Scientist: The target is methylmalonyl-CoA epimerase from unclassified Candidatus Aminicenantes, possibly one domain of it: MSRIKGLDHIAVAVRDLEEALKIWQEKLGLILEKVEEVESEGIKVAHLRTPEGFTIELMTPLVSGSSLEKFLAQKGEGLHHLCFEVEDIDQWEEDLTSRGISFLPGYPKAGSRQTIIAFVHPRSMTGVLVEFAQPKGSK

The starting minibinder is: EREERRRLARRMRRQLDKLRRFESLTLADNGGSEELKEEVESFVAEARQEGGAFLARLESGELTDVEDAEEALEDFNRFVSEFASLLARVFFFV

Folding the sequences together gives this model.
Amino acid sequence: MSRIKGLDHIAVAVRDLEEALKIWQEKLGLILEKVEEVESEGIKVAHLRTPEGFTIELMTPLVSGSSLEKFLAQKGEGLHHLCFEVEDIDQWEEDLTSRGISFLPGYPKAGSRQTIIAFVHPRSMTGVLVEFAQPKGSK
Amino acid sequence: EREERRRLARRMRRQLDKLRRFESLTLADNGGSEELKEEVESFVAEARQEGGAFLARLESGELTDVEDAEEALEDFNRFVSEFASLLARVFFFV
């Protein structure tokens, strides 16, 4: 049975990644590990790490008209979602669906940091957008 | 090859089931505008039509190349994953 292995990251939506890095990396002191384009989600992501190893993702739209761009227009910059790591995302989806959790259509698919990801409808999670990520190569 | 096409059809049917549940959950929210509800219904109707066409092509034998079928399913998944933009207008930061 698959289960949550831990909190993988918290994602923050930002309008301009370079300006956000001046705050999160330079002023706050988080370590920039990687900047990555995630074509499957239409976003550009900076992966920042705390000294204890927890990841903050700063996300900015890569393409015009993307879902993230529309989020920014509606809600502004700020917290977007949390993500938990799981060992087997297909098994996890099956298990949670049987418990009444509704996964979004169009998933699973490729995510950042060589993962396979899926999102759950916020109504299933008390109004919070929740992501699950499986590292590629994990079973 | 026939086994692979059956597996692809099951994957599409799962996506269509999730699409139906997505529509139901999203439209049940009283906070959404009538305009937003119409956008959700329109997007779901288009996605349902595309998914149904995919299944029909698999069943008729028109879509026989497994690699082409997998690419079509991935294109469908890319298209429908944009549902997150509709969710942002209804649910984020509730």

All structures and outcomes here are computed predictions, not measurements.

What happens in the first trial, where the binder takes serine in place of Asp29, aspartate in place of Asn77 and tryptophan in place of Phe91?

Colleague: Computed binding goes down sharply. Asp29 forms a salt bridge with the target's Arg123, which the short, neutral serine only grazes. Position 77 still rests on the target's Gly106, and 91 has no lasting contact either way. The lost charge pair may contribute, but the start remains our reference, the best design so far.

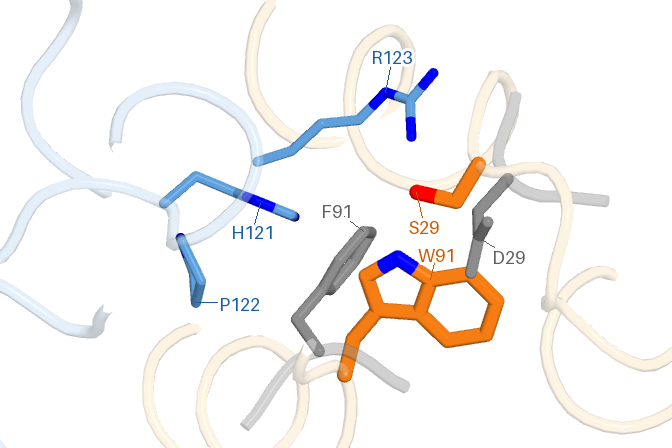
The binder's Phe91 to Trp and Asp29 to Ser swaps near target His121, Pro122 and Arg123, with old side chains gray, new ones orange and target residues blue. Dashes in these pictures mark polar contacts in a single prediction; only those that persist from model to model count as bonds in the text.

Scientist: What about valine in place of Gln15, histidine in place of Leu87 and arginine in place of Ala88?

Colleague: That is predicted to bind far worse, with no reliable placement on the target. Gln15 hydrogen-bonds to the backbone of the target's Gly106 and Tyr107, which valine's side chain cannot do. The other two had no stable contacts to lose.

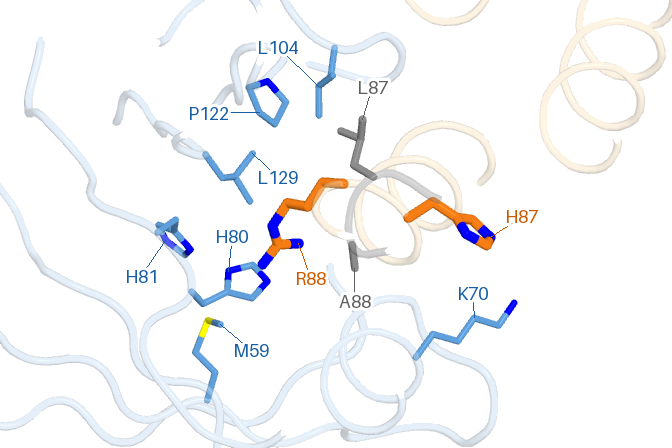
Arg88 and His87, overlaid on the earlier pose, near target Lys70, Leu104, Pro122 and Leu129.

Scientist: And tryptophan in place of Leu25, serine in place of Asp29 and histidine in place of Ala88?

Colleague: It is far inferior by the score. His88 newly reaches the target's Leu104, Pro122 and Leu129. Trp25 keeps leucine's contact with target His121 but trades packing on Arg123 for a backbone hydrogen bond. The salt bridge from 29 disappears again, and the binder's Lys18 leaves target Phe103. Those losses may outweigh the gains.

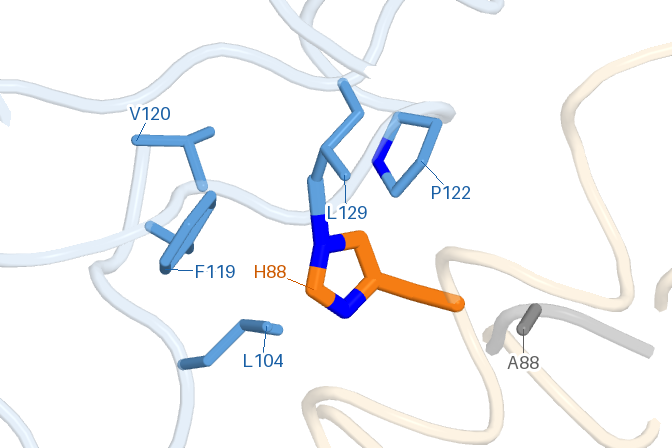
The Ala88 to His swap, with the old binder overlaid on the new pose, near target Leu104, Pro122 and Leu129.

Scientist: Suppose we put serine in place of Thr26 and tyrosine in place of Phe83.

Colleague: Computed binding barely moves, so the reference stays. Ser26 only brushes the target's His121, where threonine made a hydrogen bond, suggesting that bond is dispensable. Neither ring at 83 engages the target consistently.

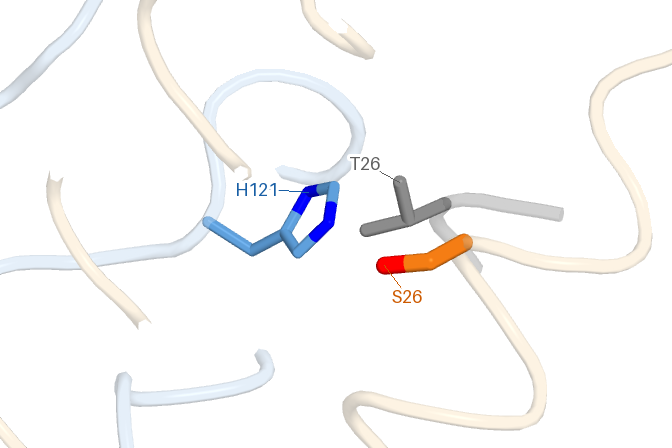
The Thr26 to Ser swap beside target His121.

Scientist: Next is phenylalanine in place of Lys18, leucine in place of Val80 and valine in place of Ala88.

Colleague: Computed binding falls steeply, and the pose becomes uncertain. Lys18 lies against the target's Phe103 and Pro105, pairs with Glu93 and hydrogen-bonds to the Tyr107 backbone. Phenylalanine can make neither polar link. Leucine might also crowd target Pro105, where Val80 sits.

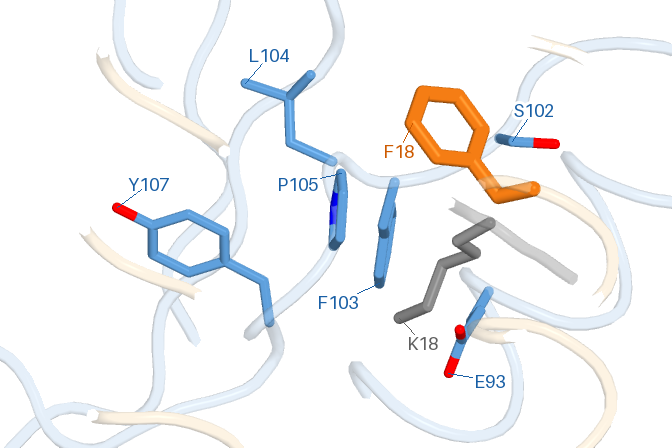
The Lys18 to Phe swap near target Glu93, Phe103, Pro105 and Tyr107.

Scientist: How about glutamine in place of Arg21, glutamine in place of Leu87 and tyrosine in place of Phe92?

Colleague: It is about level by the score and is not kept. Phe92 made a backbone hydrogen bond with the target's Lys75; Tyr92 instead lies against His121, Pro122 and Arg123, hydrogen-bonding to the last. The glutamines hardly engage. Meanwhile, the binder's Thr26 loses its hydrogen bond and Phe93 leaves target Lys75, so gains and losses may cancel.

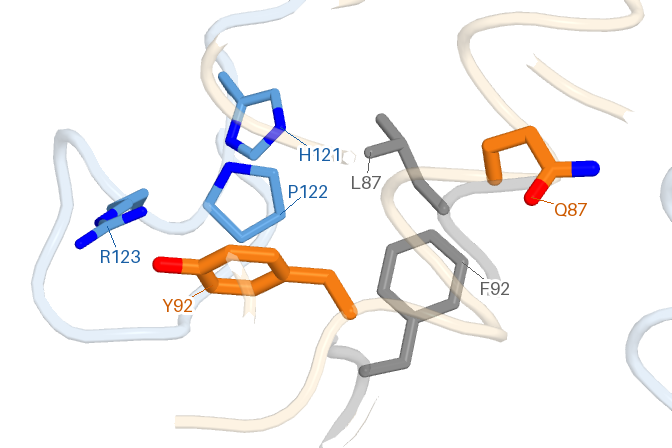
Tyr92 and Gln87, with the old binder overlaid on the new pose, near target His121, Pro122 and Arg123.

Scientist: What of asparagine in place of Arg78, valine in place of Arg89 and glutamate in place of Phe92?

Colleague: Computed binding goes up, and this becomes the reference. Neither arginine had a lasting contact. Val89 now settles against the target's Phe71 and Leu129, hydrophobic partners that suit it, while Asn78 skims Lys109. Glu92 gives up the backbone bond to target Lys75. The new packing is a plausible cause, though no swap is tested alone.

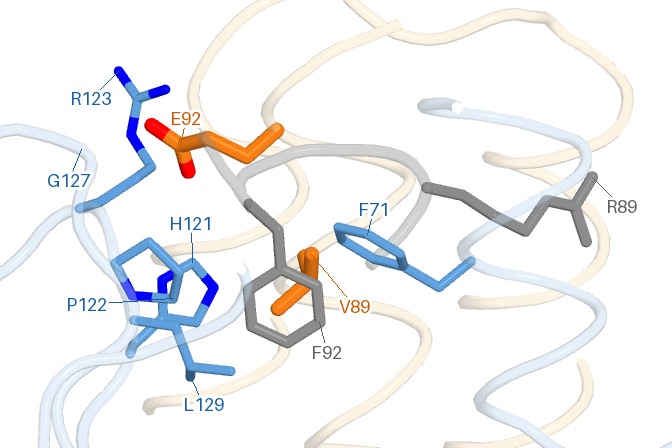
Val89 and Glu92, with the old binder overlaid on the new pose, near target Phe71, Arg123 and Leu129.

Scientist: On that design, what does proline in place of Phe22, with glutamate in place of Ser81, do?

Colleague: The variant is predicted to bind much worse and finds no dependable pose. Phe22 covers the target's Pro105 and His121; proline removes that ring and tends to break helices. Ser81 fits against target Gly106 and Tyr107 and hydrogen-bonds to Lys109, where glutamate may be too large.

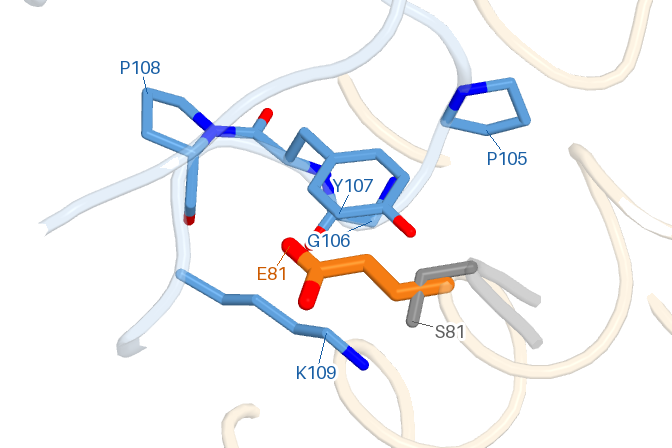
Glu81, overlaid on the earlier pose, beside the target stretch from Pro105 to Lys109.

Scientist: Now take alanine in place of Thr26, valine in place of Ala84 and aspartate in place of Glu92.

Colleague: By the score, it is greatly inferior. Ala26 loses the hydrogen bond to the target's His121, yet Val84 adds Leu104 to alanine's Pro105 contact, and Asp92 gains a salt bridge with Lys75. Since Ser26 was tolerated without that hydrogen bond, the contacts don't explain the drop.

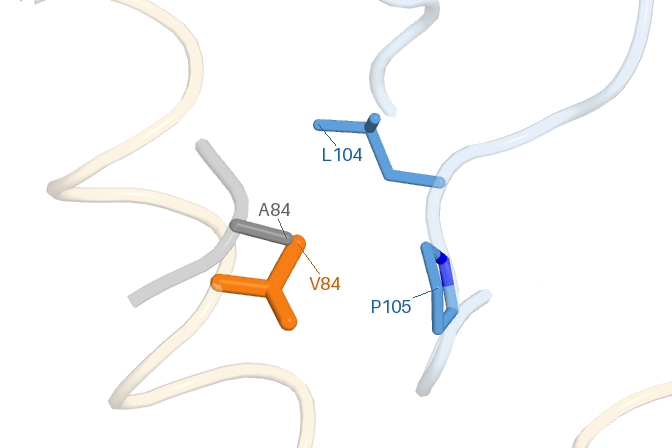
The Ala84 to Val swap beside target Leu104 and Pro105.

Scientist: And tryptophan in place of Lys18, plus threonine in place of Leu19?

Colleague: Computed binding drops a long way, leaving no trustworthy pose. Both original residues rest on the target's Pro105. Tryptophan cannot pair with target Glu93 as lysine does, and threonine offers less hydrophobic surface than leucine. Either could matter.

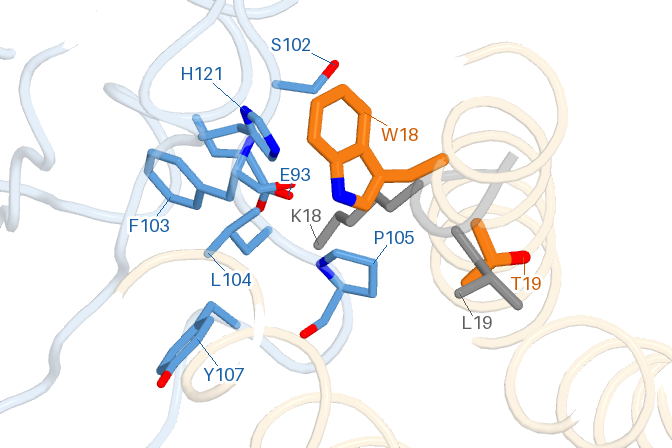
Trp18 and Thr19 near target Glu93, Pro105 and Tyr107.

Scientist: What about lysine in place of Ala28 and serine in place of Val94?

Colleague: It is predicted to bind about as well, so the reference holds. Position 28 goes from grazing the target's Arg123 to making a backbone hydrogen bond with it, and Ser94 just reaches target Gln74. Both look peripheral.

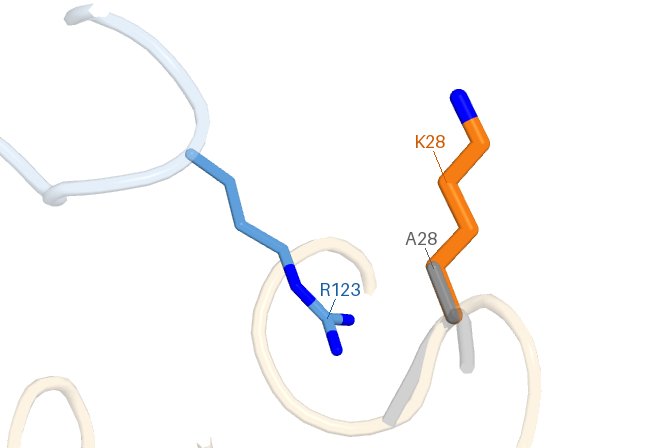
The Ala28 to Lys swap beside target Arg123.

Scientist: Then valine in place of Lys18 and valine in place of Thr26?

Colleague: That is predicted to bind far worse. Val18 still touches the target's Pro105 but loses the links to Glu93 and the Tyr107 backbone. The binder's Val26 and Phe22 both come away from target His121. Hydrophobic contact alone seems insufficient at 18, although the second swap clouds that inference.

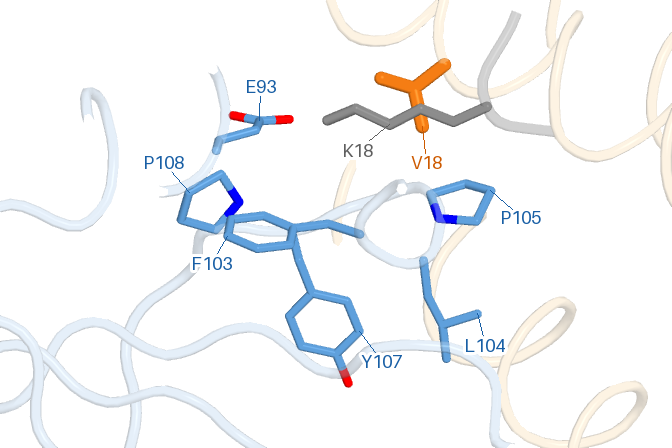
The Lys18 to Val swap near target Glu93, Pro105 and Tyr107.

Scientist: How does the binder fare with histidine in place of Arg14, histidine in place of Asn78 and aspartate in place of Ser81?

Colleague: Computed binding goes down heavily, and the binder shifts. Arg14's salt bridge with the target's Glu93 becomes a hydrogen bond, and His78 makes no lasting contact. Asp81 loses serine's close fit and its hydrogen bond to target Lys109. The binder's Asn77, Ala84 and Leu86 lose packing too. As with glutamate, an acid at 81 may fit poorly despite the nearby lysine.

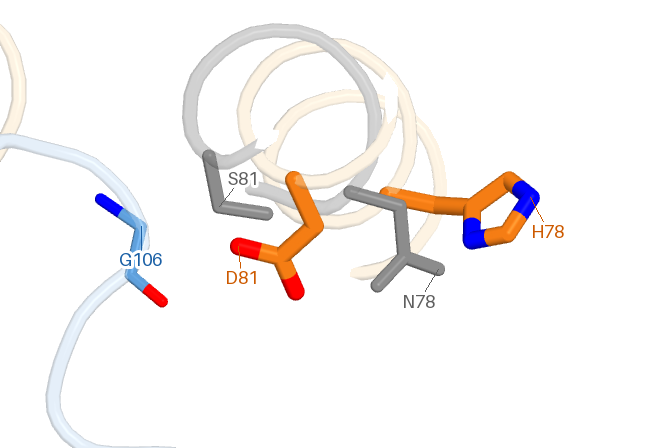
Asp81 and His78, with the old binder overlaid on the new pose, near target Gly106.

Scientist: Consider glutamine in place of Leu25, glutamate in place of Asp29 and glutamine in place of Asn77.

Colleague: Computed binding is essentially unchanged, and none is carried forward. Gln25 trades contact with the target's Arg123 for a hydrogen bond to Ser124. The longer Glu29 forms a salt bridge with Arg123, which Asp29 only grazes in this reference. Gln77 adds hydrogen bonds to the backbone of target Gly106 and Pro108. Exposed polar bonds may gain little because they compete with water.

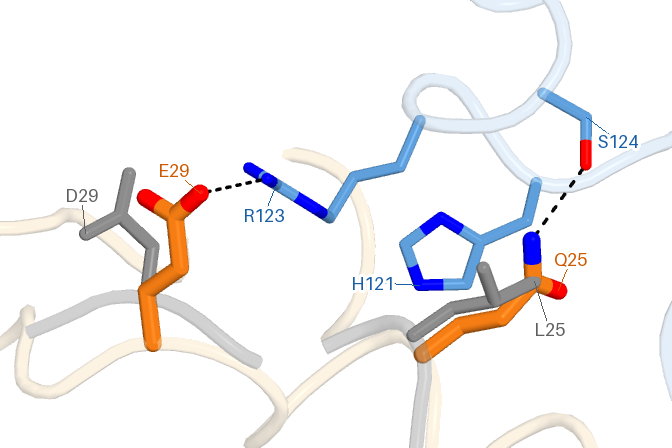
Gln25 and Glu29 beside target His121, Arg123 and Ser124.

Scientist: What happens with methionine in place of Ser85 and valine in place of Ala88?

Colleague: The pair is superior by the score and becomes the reference. Ser85 hardly reached the target, whereas the long, flexible methionine packs against its Ser67, Leu104, Phe119 and Leu129. Val88 keeps target Pro122 and exchanges His121 for Leu104. Together they probably fill a largely hydrophobic patch. Val88 also appeared with Phe18 and Leu80, which suggests the trouble there lay with those swaps.

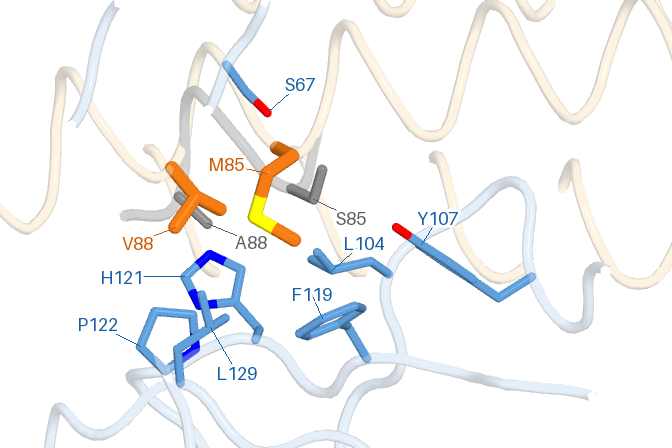
Met85 and Val88 among target Ser67, Leu104, Phe119, Pro122 and Leu129.

Scientist: From there, what about isoleucine in place of Gln15, serine in place of Arg21 and histidine in place of Glu82?

Colleague: It is predicted to bind much worse. Ile15 forfeits the hydrogen bonds to the backbone of target Gly106 and Tyr107, and His82 loses glutamate's bonds to target Ser67. Position 21 stays marginal, while the binder's Met85 slips off target Leu104. Losing polar anchors on both helices is a likely explanation.

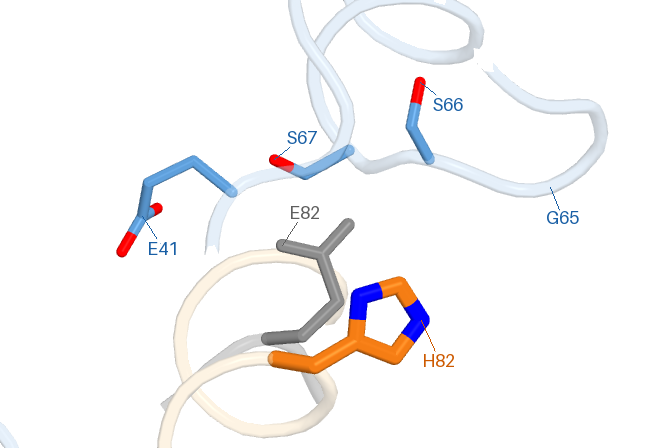
The Glu82 to His swap near target Gly65, Ser66 and Ser67.

Scientist: And arginine in place of Lys18, isoleucine in place of Leu19 and glycine in place of Ala28?

Colleague: Computed binding goes down, though less steeply. Arg18 preserves the links to the target's Glu93 and Tyr107 but loses lysine's packing, including on Phe103 and Pro105. Ile19 still meets target Pro105, and Gly28 still skims Arg123. Charge alone may not suffice at 18, although glycine could also loosen the helix.

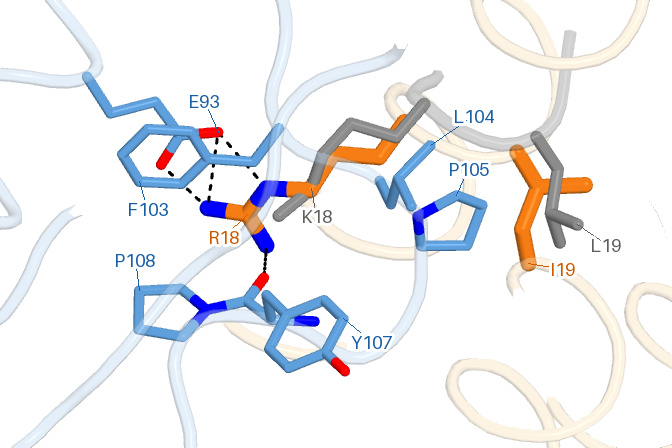
Arg18 and Ile19 near target Glu93, Phe103, Pro105 and Tyr107.

Scientist: What about glutamate in place of Arg21, asparagine in place of Ala28 and asparagine in place of Val94?

Colleague: This one is predicted to bind better and becomes the reference. Asn94 rests against the target's Gln74, which valine only brushed, while 21 and 28 remain marginal. Elsewhere, the binder's Arg14 gains links to target Glu93 and Thr97, and Lys18 hydrogen-bonds to the backbone of target Leu104. The benefit may be partly indirect.

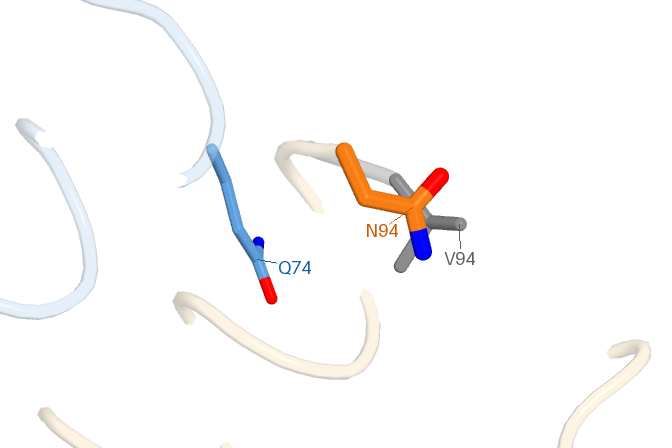
The Val94 to Asn swap beside target Gln74.

Scientist: Which design is best overall?

Colleague: That last one, which is far superior to the start by the score and has a confidently predicted interface. It carries forward Glu21, Asn28, Asn78, Met85, Val88, Val89, Glu92 and Asn94: EREERRRLARRMRRQLDKLREFESLTLNDNGGSEELKEEVESFVAEARQEGGAFLARLESGELTDVEDAEEALEDFNNFVSEFAMLLVVVFEFN

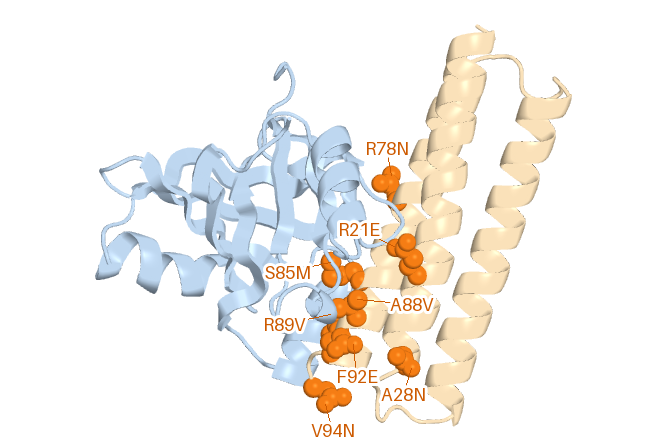
The final complex, with the target pale blue, the binder pale orange and side chains that differ from the start as orange spheres.

Scientist: So what does this target want from a binder?

Colleague: The predictions favor two helices gripping the target's loop from Leu104 to Tyr107, though grouped swaps make each position's share an inference. On the binder's first helix, they favor Gln15 for backbone hydrogen bonds, Arg14 and Lys18 for target Glu93, and hydrophobic Leu19 and Phe22 over target Pro105.

On the third helix, they favor small Ser81 against the loop and Glu82 bonding to target Ser67. Hydrophobic Met85, Val88 and Val89 cover the surface formed by target Leu104, Phe119, Pro122, Leu129 and Phe71. In the final model, the binder's Glu92 also pairs with target Arg123.

They argue against hydrophobic replacements at 15 or 18, proline at 22, acids at 81 and bulky, polar residues at 88. Adding polar bonds at the rim does not by itself promise better predicted binding.